Nanobody design against a UPF0033 domain

An arginine near the end of the target's last strand stood out at this site, with an aromatic ring, a valine and an aspartate of the starting nanobody gathered around it. The target was a UPF0033 domain-containing protein from Alkalibaculum sporogenes, possibly just one domain of it. All structures and binding effects described here were inferred by computation, not observed.

Target sequence: MYKMANIKTLNLYDERCTPILTKTIKELSYMNTNDVLVLNTDNHCALKKVRNLCEERGYHVEIEKLGINDMRYTIRV

Starting nanobody: QVQLQESGGGLVQPGGSLRLSCAASGSISRIGRTGWYRQAPGKQREQVATIFNDGVIAYADSVKGRFTISRDNAKNTVYLQMNSLKPEDTAVYYCNAFAKTLSGNLQSSWGQGTQVTVSS

Computed backbone of the complex, before any changes:
């Protein structure tokens, strides 16, 4: 059981929806239980895909709209 | 409505220490995930430390071993103890919290920020 997990940040701006999902999946593949991925993106179309991914894998996700073109997903593996 | 207020920033020499506080107020039934972010001039805001409701703690690699996040649930306050400070830690520090309000709604809140400057 990890007591001190890692935070990694993935900033994906000016990206299309499919690459956002692909890069997110790749980054998650390097992460352990309780690690945190902070995904920042300006592309709203990734919302449903990232939410579905987290539901399928049992990850906790918190979603914040920080502005018109600024979405943040906080994903705990 | 949940409100967050940061305090404890200031000017310190390299190698020094500061303790930041983030006090939550308002109509709160439970504080959830709370974290500290920082933003240096010309850089994107980054999360440096997070504490979850179940007590799990995560840090960015750049601060591991030097920063410690903790929480006092009785005071609805989260702290960031920053030791061995470096000029690279210079930034505005923000706290962010997800909280369940008394009406049962989940709300994300941000503080206004506190400046930390590490300079000789």
């Amino acid at each position: 059981m990890y007591k001190m997990a890692n935070i990694k940040t993935l900033n994906l701006y000016d990206e299309r929806c499919t690459p956002i999902l692909t890069k997110t999946i790749k980054e998650l593949s390097y992460m352990n239980t309780n690690d945190v991925l902070v995904l920042n993106t300006d592309n709203h179309c990734a919302l449903k895909k990232v939410r579905n991914l987290c539901e399928e894998r049992g990850y906790h996700v918190e979603i914040e709209k920080l502005g018109i073109n600024d979405m943040r997903y906080t994903i705990r593996v | 409505q949940v409100q967050l207020q940061e305090s404890g920033g200031g000017l310190v020499q390299p190698g020094g220490s500061l303790r930041l506080s983030c006090a939550a107020s308002g109509s709160i039934s439970r504080i959830g995930r709370t974290g500290w972010y920082r933003q240096a001039p010309g850089k994107q805001r980054e999360q440096v430390a997070t504490i979850f409701n179940d007590g799990v703690i995560a840090y960015a690699d750049s601060v591991k071993g030097r920063f410690t996040i903790s929480r006092d649930n009785a005071k609805n306050t989260v702290y960031l103890q920053m030791n061995s400070l470096k000029p690279e830690d210079t930034a505005v520090y923000y706290c962010n919290a997800f909280a369940k309000t008394l009406s049962g709604n989940l709300q994300s809140s941000w503080g206004q920020g506190t400046q930390v400057t590490v300079s000789s």

Numbering runs sequentially along each chain, with no antibody scheme. That arginine, target Arg76, lay on a surface made mostly of strands. The nanobody's CDR2 paired backbone to backbone with target Ala5 and Ile7, while CDR1 and CDR3 met target Glu62 and Glu64. A script chose the mutations, always on the nanobody, and applied each set to the running best.

Round 1. Thr50 to Trp and Ala58 to Phe in CDR2 came with Phe98 to Arg and Ser108 to Tyr in CDR3. Thr50 had grazed target Ile7, Ala58 rested on Ala5 and Ile7, Phe98 lay against Glu62 and Glu64, and Ser108 hydrogen-bonded to Glu64. Put simply, the set was predicted to make the nanobody stick much less tightly, and it was dropped. No reliable complex emerged, perhaps because large rings crowded places that had held small side chains.

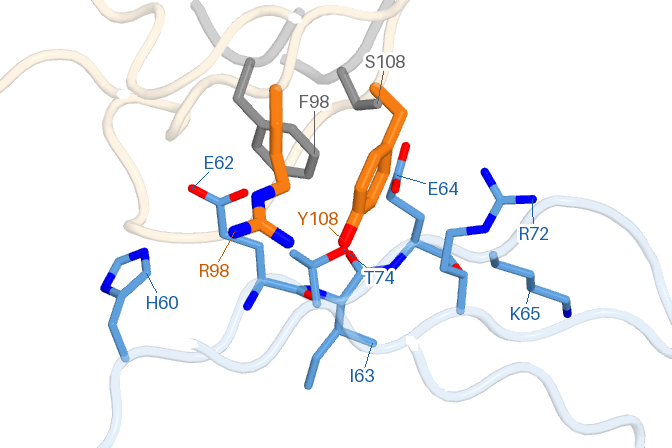
Phe98 to Arg and Ser108 to Tyr, overlaid on the earlier pose near target Glu62 and Glu64, with old side chains gray, new ones orange and target residues blue. Each close-up shows one of several predicted models, with close polar atoms joined by dashes; the discussion ignores those that don't recur across predictions.

Round 2. Gly32 to Arg in CDR1 was paired with Ile57 to Arg in CDR2. Gly32 had no lasting contact, and Ile57 bonded to target Ala5 backbone to backbone. For predicted binding the pair was beneficial, and it became the running best. Arg57 kept the backbone bond, while Arg32 brushed target His60 and Glu62. Positive charge near that glutamate may have helped, though such light contact explains little.

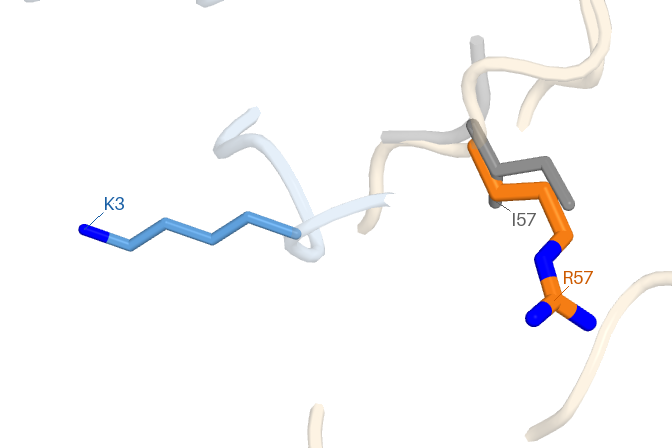
Ile57 to Arg, with target Lys3.

Round 3. The mutations were Arg33 to Tyr, Phe52 to Ser, Asp54 to Glu and Arg57 to Ile. Arg33 had formed salt bridges with target Glu62 and Glu64 and leaned on Thr74. Phe52 covered target Val36 and Arg76, Asp54 engaged Arg76 and Tyr2, and Arg57 paired with Ala5. For this variant, computed binding strength shrank sharply, and it was discarded. Its placement was uncertain. Serine would leave the surface under Phe52 bare, one plausible cause among several.

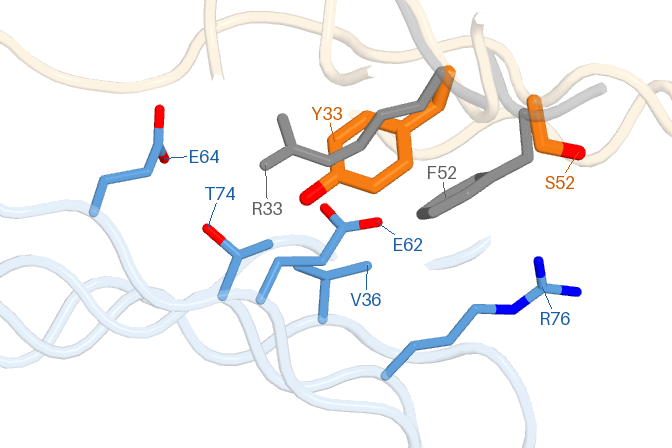
Arg33 to Tyr and Phe52 to Ser on the earlier pose, with target Val36, Glu62, Glu64 and Arg76.

Round 4. Phe52 to Leu replaced the ring over target Val36 and Arg76, and Arg57 to Ile restored the original residue opposite Ala5. In short, the nanobody was expected to hold far less tightly, so neither was kept. The model found no convincing fit. Since Ile57 had been compatible with the starting complex, suspicion fell on leucine, which lacks a flat face to lay against an arginine.

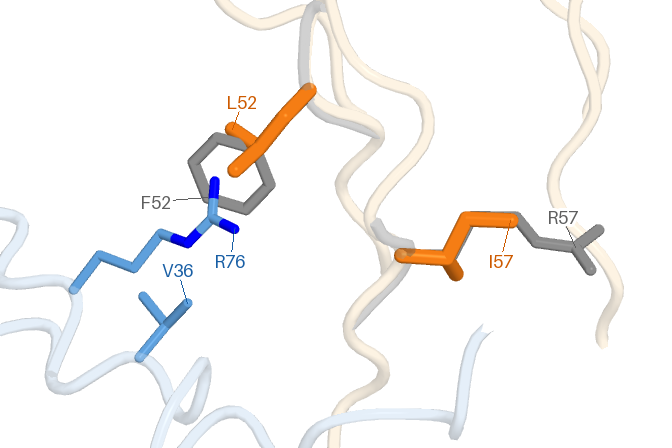
Phe52 to Leu and Arg57 to Ile on the earlier pose, with target Val36 and Arg76.

Round 5. Phe52 to Tyr and Phe98 to Tyr added hydroxyls to the rings lying on target Val36 and Arg76 and on Glu62 and Glu64, respectively. For modelled binding this was strongly detrimental, and the running best stood. The complex could not be placed with confidence. A hydroxyl needs room and a polar partner, and either position may have lacked them.

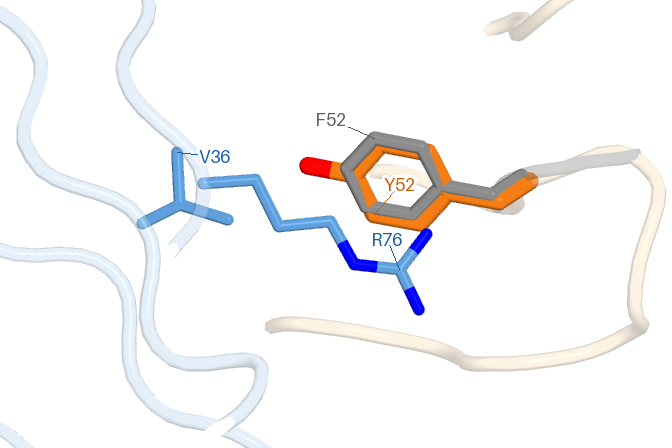
Phe52 to Tyr on the earlier pose, with target Val36 and Arg76.

Round 6. Asp54 to Asn, Tyr59 to Arg, Phe98 to Leu and Asn105 to Ser came together. Asp54 had bridged to target Arg76 and bonded to Tyr2, while Tyr59 lay on Met4 and paired with the backbone of Ala5 and Ile7. Phe98 rested on target Glu62 and Glu64, and Asn105 had no regular partner. Predicted binding strength grew, and all were carried forward. Arg59 kept the tyrosine's contacts and hydrogen-bonded to target Asn6, which nanobody Lys64 released. Nanobody Arg57 and Thr68 settled against Met4, and Arg57 reached the Tyr2 backbone. Leu98 retained its packing, Ser105 stayed free, and Asn54 only skimmed Arg76. A closer fit along the target's first residues may have outweighed the lost salt bridge.

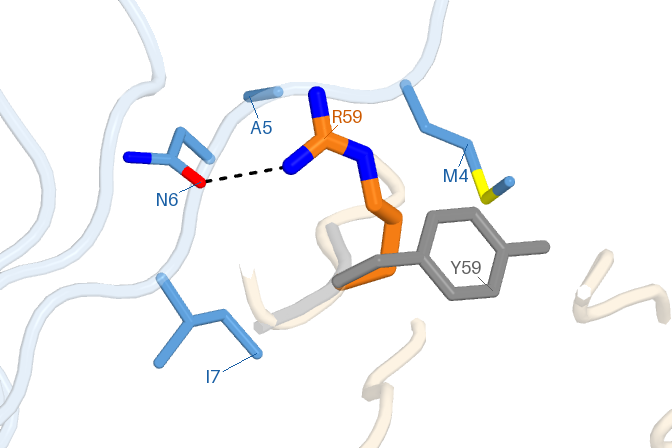
Tyr59 to Arg, with target Met4, Ala5, Asn6 and Ile7.

Round 7. Thr50 to Pro altered a residue just touching target Ile7, and Phe52 to Tyr altered the ring on Val36 and Arg76. Put plainly, the pair was computed to loosen the grip greatly, and it was set aside. No dependable pose resulted. Proline could have distorted the strand leading into CDR2, although Tyr52 had also been present in round 5.

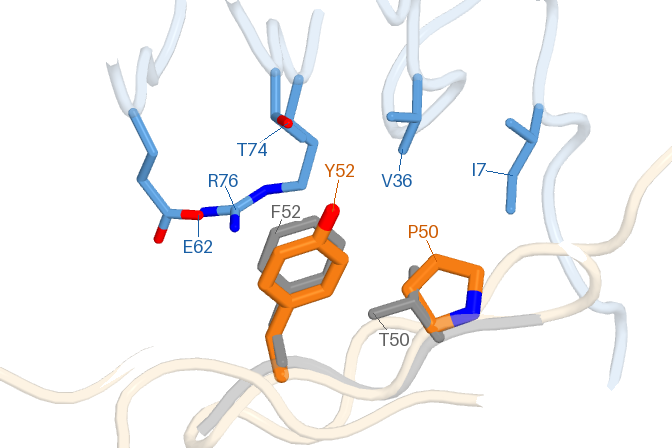
Phe52 to Tyr and Thr50 to Pro on the earlier pose, with target Ile7, Val36 and Arg76.

Round 8. Arg57 to Thr accompanied the reversions Asn54 to Asp, Arg59 to Tyr and Leu98 to Phe. The arginines had lined the target from Tyr2 to Ile7, Asn54 skimmed Arg76, and Leu98 lay on Glu62 and Glu64. The predicted effect on binding was severely detrimental, and nothing was retained. The binding mode was unresolved. This variant differed from the round 2 design only by Thr57 and Ser105, which suggested that the short threonine was a poor substitute.

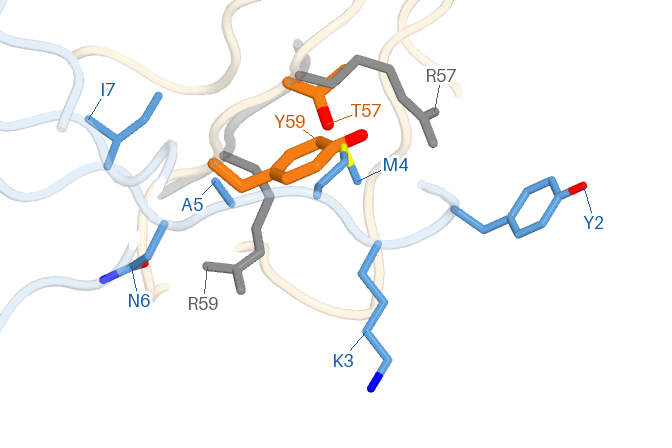
Arg59 to Tyr and Arg57 to Thr on the earlier pose, with target Tyr2 through Ile7.

Round 9. The set was Arg33 to Thr, Asn54 to Phe, Leu98 to Asn and Leu106 to Ile. Arg33 had engaged target Glu62, Glu64 and Thr74, and Asn54 sat at the edge of Arg76. Both leucines touched target Glu62, with Leu98 also on Glu64. Expected binding strength fell steeply, leaving the running best unchanged. No trustworthy complex formed, possibly because Thr33 and Asn98 covered too little of the acidic patch.

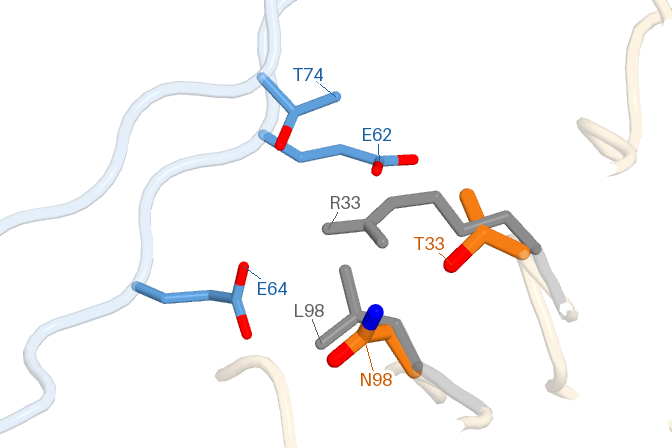
Arg33 to Thr and Leu98 to Asn on the earlier pose, with target Glu62, Glu64 and Thr74.

Round 10. Val56 to Ser and Ala58 to Thr changed CDR2 residues that had rested on target Asn34 and Arg76 and on Ala5 and Ile7, respectively. Simply put, the variant was predicted to stick far more weakly, and it went no further. Its position on the target was unclear. Serine offers less packing surface than valine, and a branched threonine may have crowded the paired strands.

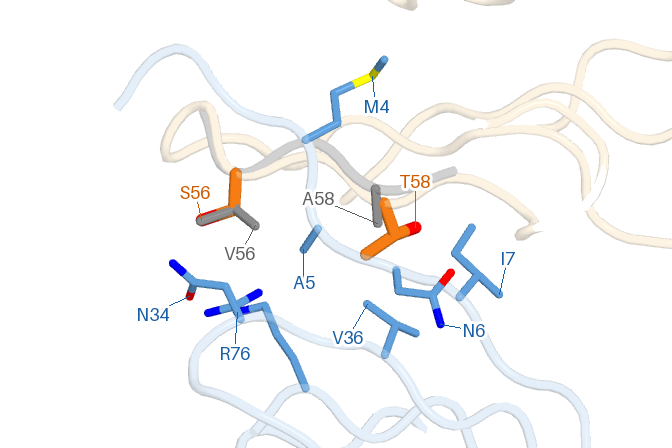
Ala58 to Thr and Val56 to Ser on the earlier pose, with target Ala5, Ile7, Asn34 and Arg76.

Round 11. Asn54 to Asp was combined with Asn96 to Asp in CDR3. Asn54 had only light contact with target Arg76, and Asn96 by then had no stable partner. For computed binding the pair was beneficial, giving a new running best. Asp54 regained the salt bridge to target Arg76, and Asp96 formed one with Arg72. Framework Gln44 packed against target Asn11, and Arg45 bonded to Asn11 and Asn40, although Arg57 let go of Tyr2. Matching acids to the target's arginines probably drove the gain, but their shares could not be separated.

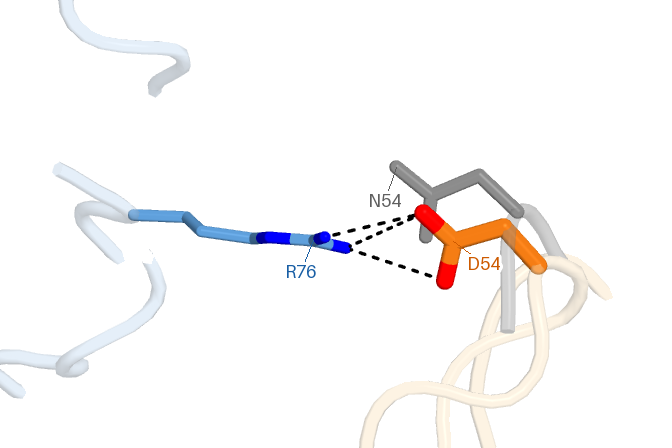
Asn54 to Asp, with target Arg76.

Round 12. Arg33 to Leu was tried with Arg59 to Tyr. Arg33 had bridged to target Glu62 and Glu64 and bonded to Thr74, but sat near the like charge of Arg72. Arg59 ran along target Met4 to Ile7. Modelled binding strength shrank greatly, and both were rejected. Leu33 packed against target Glu62 and Thr74 without polar bonds, and Tyr59 kept the backbone pairing while nanobody Lys64 took over the bond to Asn6. Nanobody Arg57 left Met4, and Asp96 now lay close to target Glu64. With Arg33 gone, those acids may have repelled each other.

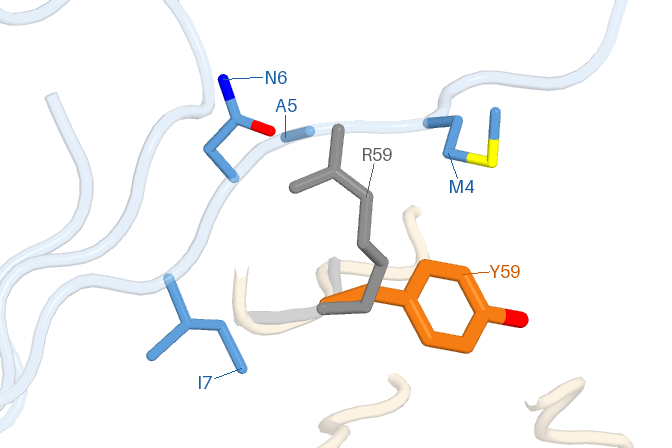
Arg59 to Tyr, with target Met4, Ala5, Asn6 and Ile7.

Round 13. Arg33 to Tyr returned, now alongside Thr101 to Leu in CDR3. Arg33 still engaged target Glu62, Glu64 and Thr74 beside Arg72, whereas Thr101 made no sustained contact. In plain terms, the nanobody was predicted to stick more tightly, and both mutations were adopted. Tyr33 lay against target Glu62 and Thr74 and hydrogen-bonded to Glu64 and Thr74. It probably served by preserving polar bonds, as leucine could not, while removing the repulsion from Arg72. Leu101 stayed off the target, though an indirect contribution remained possible.

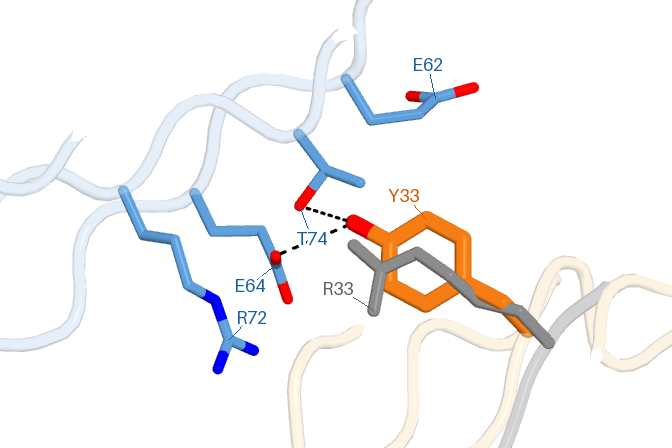
Arg33 to Tyr, with target Glu62, Glu64, Arg72 and Thr74.

Round 14. Tyr33 to Trp replaced the ring engaging target Glu62, Glu64 and Thr74, and Arg59 to Lys replaced the side chain on Met4 and Asn6. For expected binding this was highly detrimental, and the running best held. Trp33 made only a hydrogen bond to target Glu62, and Lys59 kept the packing and backbone pairing but missed Asn6. Shape and hydrogen-bond geometry seemed to matter beyond aromaticity or charge.

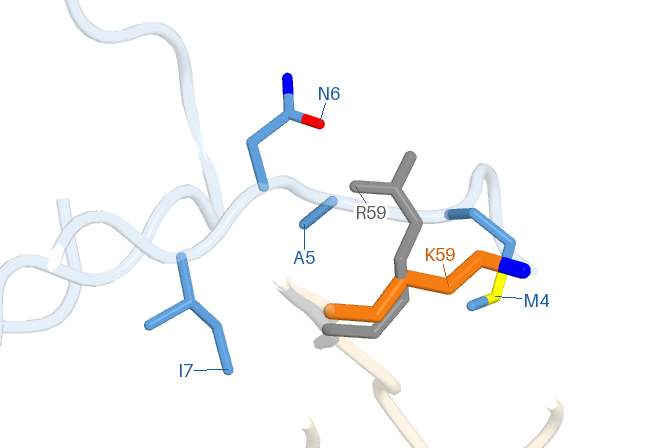
Arg59 to Lys, with target Met4, Ala5, Asn6 and Ile7.

Round 15. The mutations were Thr50 to Phe, Gly55 to Tyr, Val56 to His and Leu98 to His. Thr50 had grazed target Ile7, Gly55 had no consistent contact, Val56 lay on Asn34 and Arg76, and Leu98 on Glu62 and Glu64. Predicted binding strength dropped heavily, and the set was abandoned. No credible arrangement was found. So many rings may have overfilled CDR2, and losing glycine could have strained its turn.

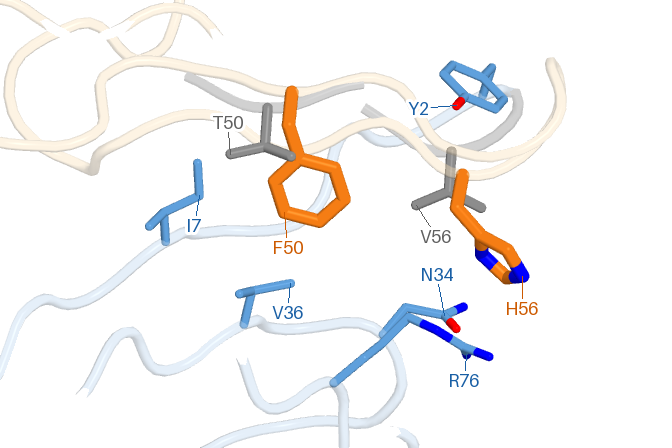
Val56 to His and Thr50 to Phe on the earlier pose, with target Ile7, Asn34 and Arg76.

Round 16. Arg32 to Val, Thr50 to Ile, Ala58 to Gly and Leu98 to Phe were made together. Arg32 by now formed a salt bridge with target Glu62, Thr50 brushed Ile7, Ala58 sat on Ala5 and Ile7, and Leu98 on Glu62 and Glu64. Put simply, the variant was computed to stick less tightly, and it was not kept. Ile50 packed against target Ile7 and Phe98 retained the leucine's partners, but Val32 and Gly58 made only glancing contact. Losing the salt bridge and the alanine methyl probably cost more than isoleucine added.

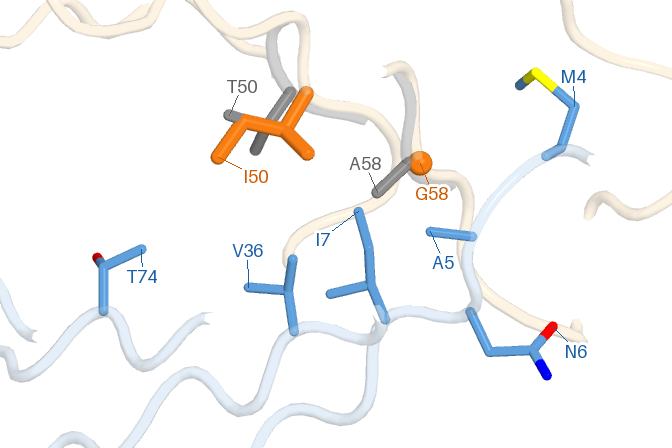
Ala58 to Gly and Thr50 to Ile, with target Met4, Ala5 and Ile7.

Round 17. Phe52 to Leu was joined by Arg59 to Glu. Phe52 had covered target Val36, Thr74 and Arg76, while Arg59 lay on Met4, bonded to Asn6 and paired with Ala5 and Ile7. For modelled binding the pair was very detrimental, and it was discarded. The complex was again poorly defined. Leu52 echoed round 4, though the charge reversal at 59 may also have contributed.

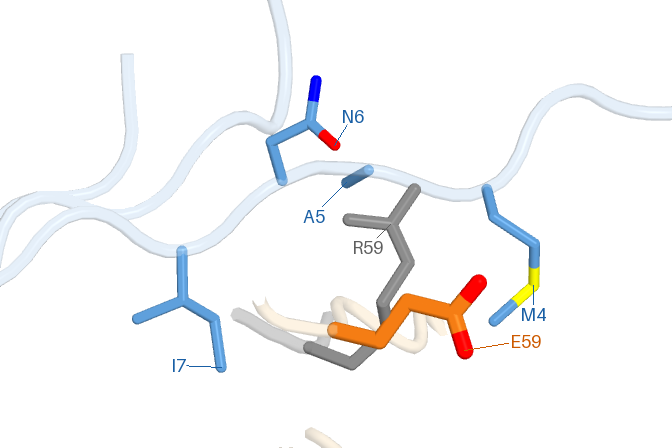
Arg59 to Glu on the earlier pose, with target Met4, Ala5, Asn6 and Ile7.

The overall best was the round 13 design, with a confidently modelled interface and far better predicted binding than the start. It carried Arg32, Tyr33, Arg57, Arg59, Asp96, Leu98, Leu101 and Ser105, with Asp54 restored.

Final nanobody: QVQLQESGGGLVQPGGSLRLSCAASGSISRIRYTGWYRQAPGKQREQVATIFNDGVRARADSVKGRFTISRDNAKNTVYLQMNSLKPEDTAVYYCDALAKLLSGSLQSSWGQGTQVTVSS

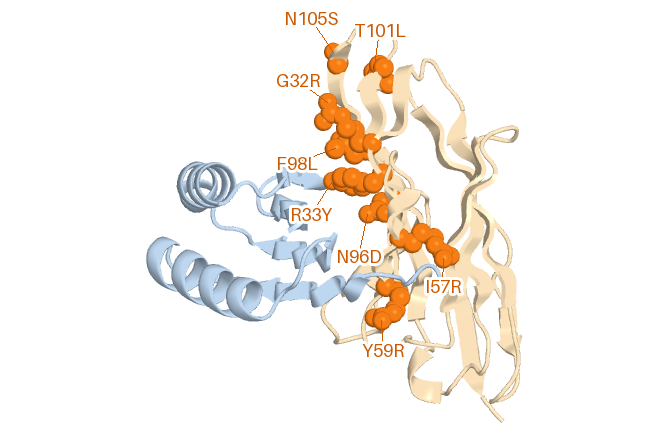
The whole final complex, with the target pale blue, the nanobody pale orange and side chains that differ from the start as orange spheres.

The predictions favored a CDR2 strand paired with target Ala5 and Ile7, with alanine at 58 and arginines at 57 and 59 lying over Met4, the latter also reaching Asn6. Around target Val36 and Arg76 they favored Phe52, Val56 and an aspartate at 54, with another aspartate at 96 facing Arg72. The patch of target Glu62, Glu64 and Thr74 suited a positive charge at 32, tyrosine's ring and hydroxyl at 33, leucine or phenylalanine at 98, and a hydrogen bond from Ser108. Framework Gln44, Arg45, Gln47 and Trp110 completed the interface, with Arg45 bridging to target Asp70.

Because mutations always came in groups, these preferences remained inferences. The predictions argued against replacing Phe52, putting rings or proline at 50, resizing Ala58, making Val56 polar, exchanging Arg59 even for lysine, or placing leucine, threonine or tryptophan at 33.